Scientist: The starting design is a 77-residue minibinder against a DUF7674 domain-containing protein. How does it sit?

Target sequence: MLPDAKIPLLIAQQIPALSPGMEQTGPVTQTIRTFTAYTKQLINKGQLQEVKKCFSMAGVLYRNGSTLLKNAIEDVFLYSISPFLEAQQYIKESLPQSLKHLRNQHLKNTLC

Starting binder: SKKLKKEIKKVLEKAAKKYKNKGIRKIAENIDEDISDFSDKKLEKFLDKLLKAVKKEKLSEKLAEKILMLLVKFVVN

Colleague: All structures and binding outcomes here come from computational prediction, not measurement. Binder helix 4 lays Leu68, Met69, Leu71, Val72, Val75 and Val76 across a largely hydrophobic target surface that includes Leu2, Leu10, Met57 and Val60. At the edges, binder Glu65 pairs with target Lys6, and helix 3 pairs Glu44 and Asp48 with target Arg63.

Scientist: With that as the baseline, what do Glu65→Tyr and Val76→Tyr do?

Colleague: They rank far worse, with no reliable pose. Losing the salt bridge to target Lys6 could matter, as could a bulky ring near target Lys53 and Met57.

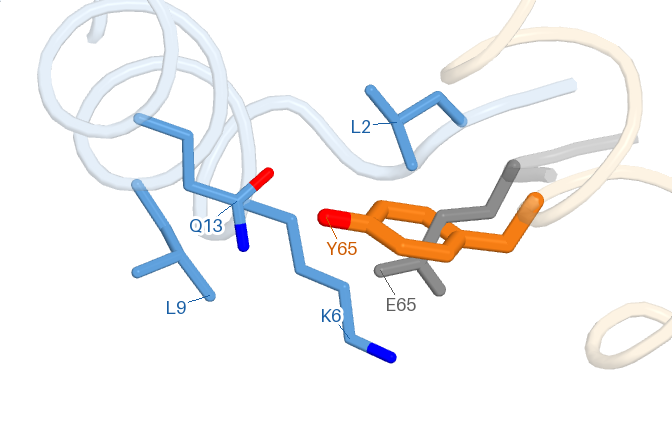
Glu65→Tyr overlaid on the baseline pose near target Leu2 and Lys6, with the old side chain gray, the new orange and target residues blue. These views use one predicted model apiece and draw its polar contacts as dashes; the text goes by what most predictions agree on, which may be fewer bonds.

Scientist: And Glu65→Tyr with Asp48→His?

Colleague: The ranking is essentially unchanged, so the baseline stays. His48 hydrogen-bonds to target Arg63, and Tyr65 rests against target Lys6 and Leu10. Both salt bridges appear replaceable, which casts suspicion on Tyr76 in the previous step.

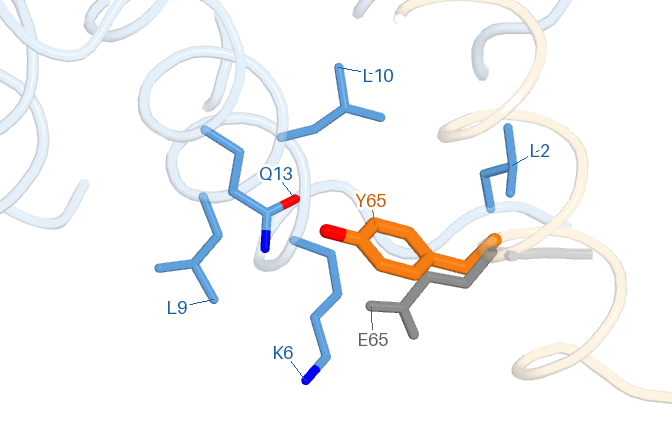
Glu65→Tyr beside target Lys6 and Leu10.

Scientist: What about Glu65→Leu, Leu71→Arg, Val72→Ala and Lys73→Arg?

Colleague: They are expected to hurt badly, and no dependable pose emerges. Val72 touches target Leu10, Gln14, Met57 and Val60, so alanine may leave a central hollow, while Arg71 would bring charge near target Val60.

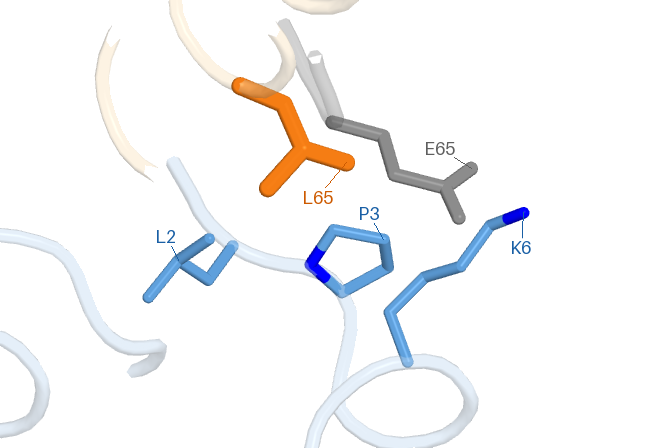
Glu65→Leu beside target Leu2, Pro3 and Lys6.

Scientist: Suppose the step is Asp48→Phe, Glu65→Lys and Leu68→Gln.

Colleague: The modelled interface deteriorates sharply, leaving the placement uncertain. Glutamine is plausibly too polar for Leu68's spot against target Leu2 and Leu10, and Lys65 could repel target Lys6.

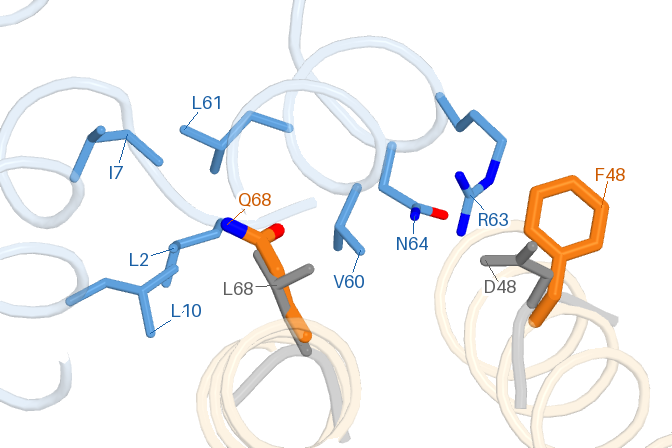
Leu68→Gln and Asp48→Phe overlaid on the baseline pose near target Leu10 and Arg63.

Scientist: How do Leu51→Tyr, Lys55→Phe and Glu61→Phe fare?

Colleague: They rank much worse, without a trustworthy pose. Phe55 cannot make lysine's hydrogen bond to the backbone of target Asn64, and three rings together might crowd the target's N-terminus.

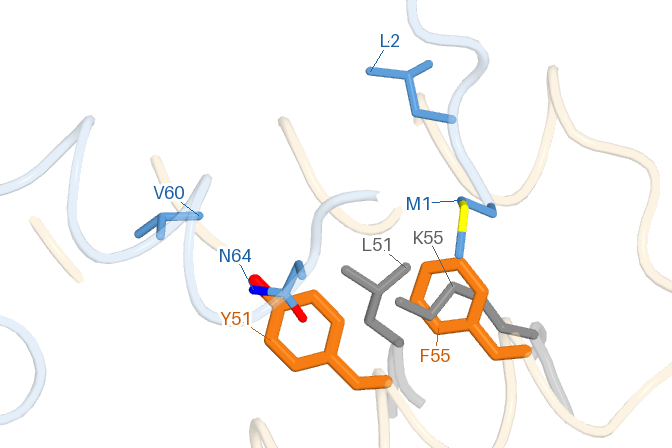
Leu51→Tyr and Lys55→Phe overlaid on the baseline pose near target Met1 and Asn64.

Scientist: And Asp48→Trp, Lys55→Met and Val76→Arg?

Colleague: That set is expected to hurt greatly, and its docking is unresolved. It removes helix 3's hydrogen bonds to target Asn64 and puts a long cation near target Lys53; either might contribute.

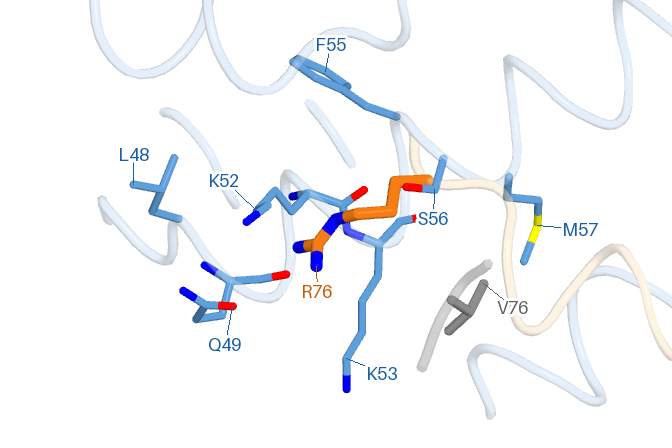
Val76→Arg overlaid on the baseline pose near target Lys53 and Met57.

Scientist: What happens with Glu65→Arg and Leu71→Phe?

Colleague: The pair ranks far worse and finds no convincing pose. Arg65 would face target Lys6 with like charge, and phenylalanine may fit poorly where leucine meets target Val60.

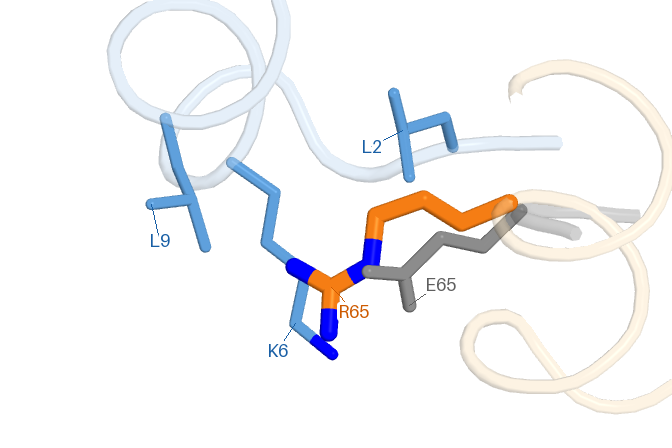
Glu65→Arg overlaid on the baseline pose near target Lys6.

Scientist: Take Asp48→Ser, Leu51→His and Glu61→Leu.

Colleague: The modelled interface deteriorates severely, with no settled arrangement. Serine gives up the salt bridge to target Arg63, and histidine changes the packing on target Asn64, perhaps loosening helix 3.

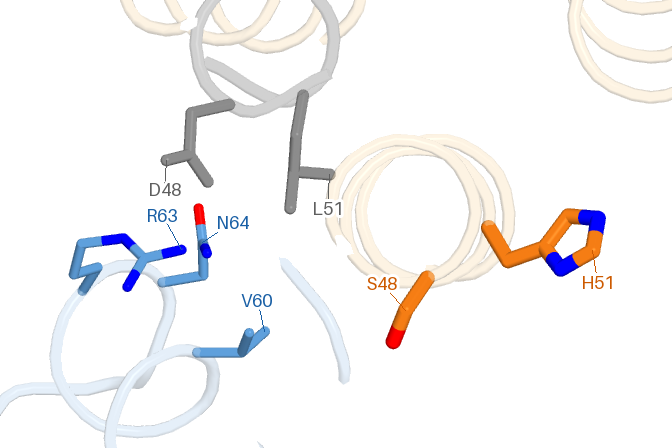
Asp48→Ser and Leu51→His overlaid on the baseline pose near target Arg63 and Asn64.

Scientist: What about Val72→Leu and Val75→Ala?

Colleague: They rank better and become the baseline. Leu72 keeps valine's partners and also reaches target Leu61. Ala75 stays on target Ser56 and exchanges target Val60 for Met57. Lengthening one side chain while trimming its neighbour may seat the helix more snugly, even though Glu65 loses its salt bridge.

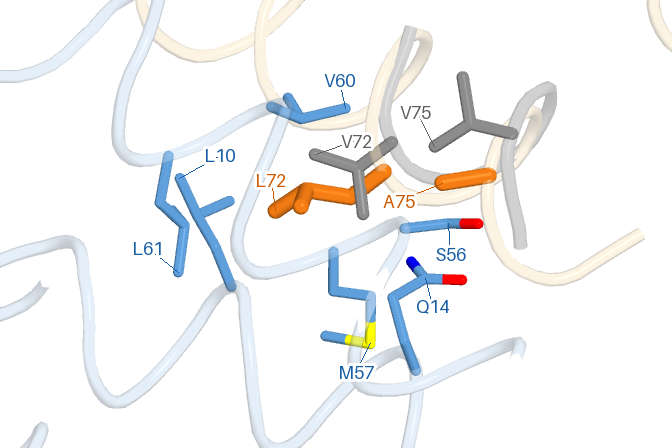
Val72→Leu and Val75→Ala beside target Ser56, Met57, Val60 and Leu61.

Scientist: And Leu51→Phe, Lys55→Glu and Leu68→Phe?

Colleague: The modelled interface improves, and all three carry forward. Phe68 extends beyond target Leu2 and Leu10 to Ile7, Leu61 and Asn64, apparently filling a hydrophobic pocket, while Leu72 lets go of target Leu61. Phe51 adds target Leu2. Glu55 bonds to the backbone of target Leu2, where lysine bonded to that of Asn64. The substitutions' separate shares are unknown.

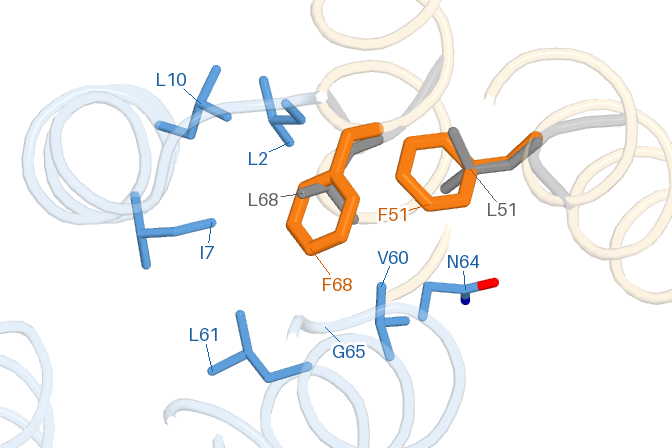
Leu68→Phe and Leu51→Phe beside target Leu2, Ile7, Leu61 and Asn64.

Scientist: How about Ala15→Ile, Phe46→Glu, Asp48→Glu and Met69→Arg?

Colleague: These are expected to help, and they join the baseline. The longer Glu48 retains its bonds to target Arg63 and Asn64 and now also packs against the latter. Arg69 lies on target Leu10, as methionine did. Binder positions 15 and 46 make no lasting target contact, so any contribution is probably indirect.

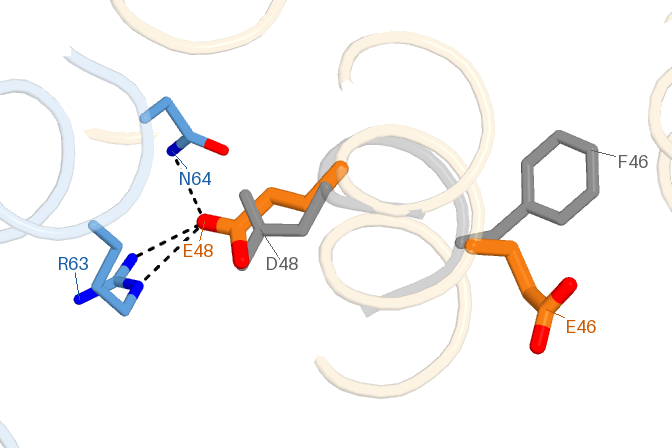
Asp48→Glu and Phe46→Glu, with target Arg63 and Asn64.

Scientist: What do Glu55→Lys, Ala75→Ile and Val76→Tyr give?

Colleague: A far worse ranking, although Tyr76 gains hydrogen bonds to target Tyr38 and Glu50. Lys55 abandons the backbone of target Leu2, Phe68 loses target Ile7, and Ile75 trades target Met57 for Val60. Bulk at the helix end may shift the central packing.

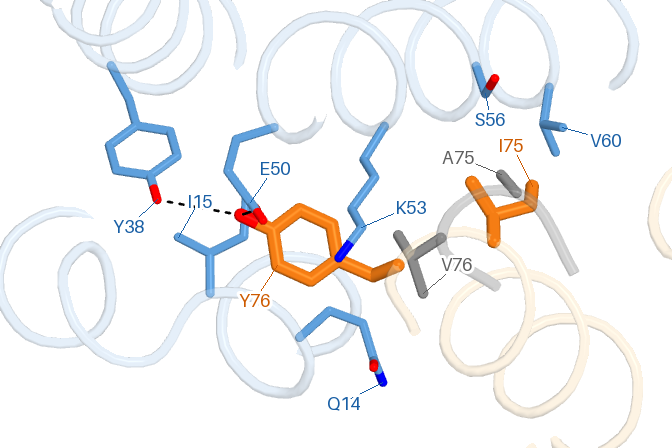
Val76→Tyr and Ala75→Ile beside target Tyr38, Glu50, Lys53 and Val60.

Scientist: And Asp37→Glu, Glu44→Ile and Val76→Ala?

Colleague: The ranking holds about level, and none is kept. Ile44 only grazes target Arg63, which Glu48 still pairs with. Ala76 loses target Lys53 but keeps Gln14 and Met57. Binder position 37 stays off the interface.

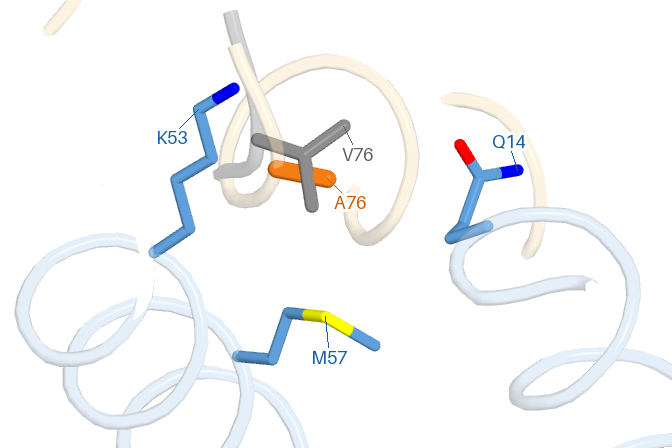
Val76→Ala beside target Gln14, Lys53 and Met57.

Scientist: Consider Leu71→Phe, Ala75→Val and Val76→Ile.

Colleague: The modelled interface deteriorates markedly. Phe71 and Val75 both press on target Val60, and Ile76 adds target Ser56, but Phe68 loses target Ile7 and Leu61. The larger side chains may prop the ring out of its pocket.

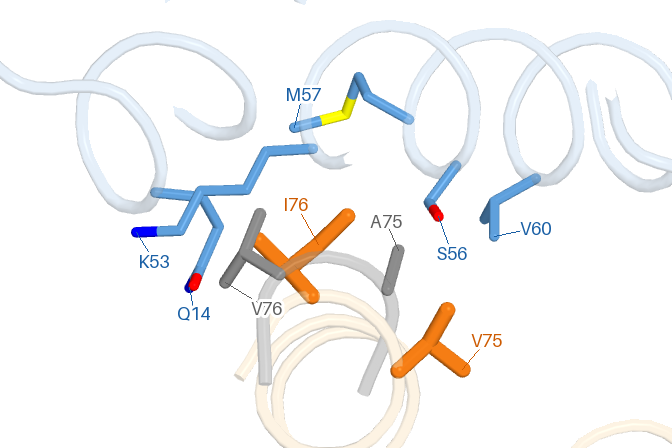
Val76→Ile and Ala75→Val beside target Ser56, Met57 and Val60.

Scientist: What of Lys20→Asp and Gly23→Lys?

Colleague: They make no appreciable difference to the ranking, and the baseline stands. Neither position, in a loop and helix 2 respectively, touches the target consistently.

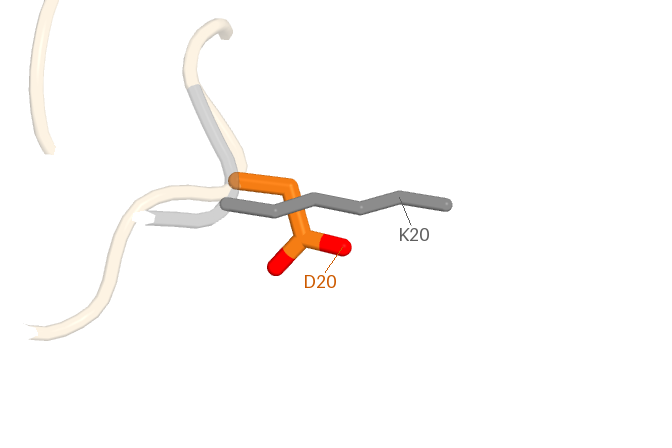
Lys20→Asp, with no target residue close enough to draw.

Scientist: And Glu61→Asp, Phe68→Tyr and Leu71→Ile?

Colleague: They are expected to hurt substantially. Tyr68 keeps phenylalanine's partners, Ile71 packs against target Val60, and Asp61 swaps target Pro3 for a bond to the backbone of target Met1. These contacts don't explain the drop, though burying tyrosine's hydroxyl could be costly.

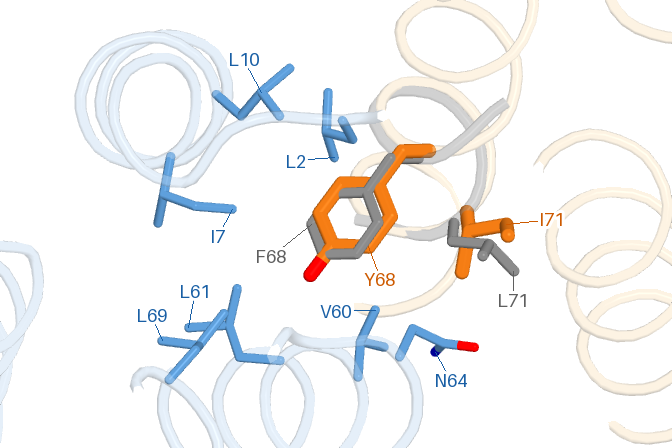
Phe68→Tyr and Leu71→Ile beside target Ile7, Leu10, Val60 and Leu61.

Scientist: How do Lys20→Asp, Phe74→Ala and Val76→Ala do?

Colleague: They rank better and are kept. Ala76 gives up target Gln14 and Lys53, retaining Met57, while Glu44 and Phe68 gain target Val60, suggesting the helices settle differently. Asp20 and Ala76 each appeared in neutral steps, which hints at Ala74, but nothing isolates it and it has no steady target contact.

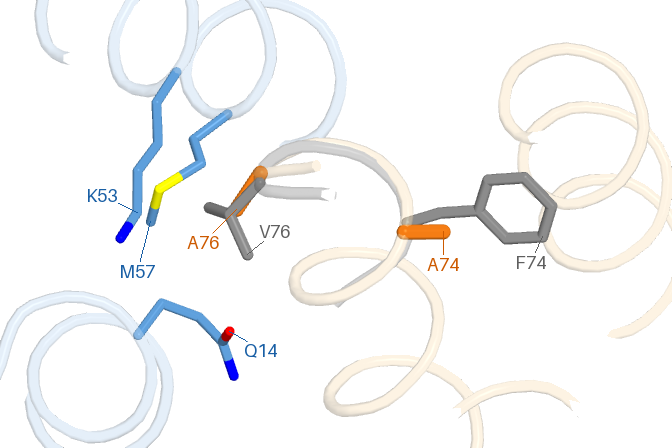
Val76→Ala and Phe74→Ala, with target Gln14, Lys53 and Met57.

Scientist: Which design comes out best overall?

Colleague: That last one, which ranks far better than the start and has a confidently predicted interface.

Final binder: SKKLKKEIKKVLEKIAKKYDNKGIRKIAENIDEDISDFSDKKLEKELEKLFKAVEKEKLSEKLAEKIFRLLLKAAAN

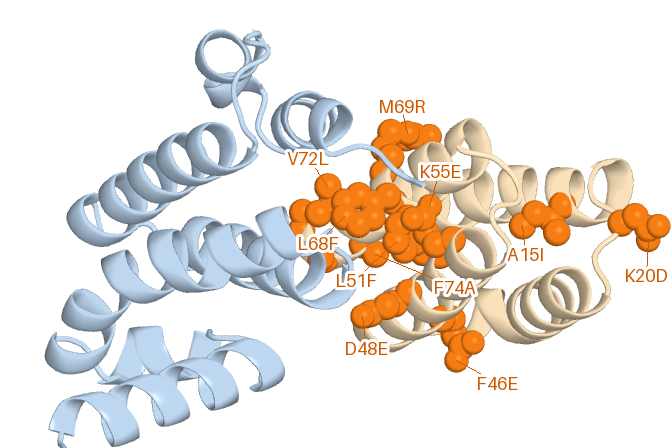
The final complex, with the target pale blue, the binder pale orange and side chains that differ from the start as orange spheres.

Scientist: So what does this target want from a binder?

Colleague: The predictions favor a hydrophobic centre on helix 4, with Phe68 among target Leu2, Ile7, Leu10 and Leu61, and Leu72 against target Met57 and Val60. Alanines suit binder positions 75 and 76, near target Ser56 and Met57. On helix 3, they favor Phe51 against target Leu2, Glu55 bonding to the target's N-terminal backbone, and Glu48 engaging target Arg63 and Asn64.

They disfavor designs with bulkier residues at binder positions 75 and 76, a polar group at 68, a positive charge at 65, or a replacement for Leu71, although all of those came alongside other substitutions. Extra contacts at the rim appear to be worth little if they disturb the central fit.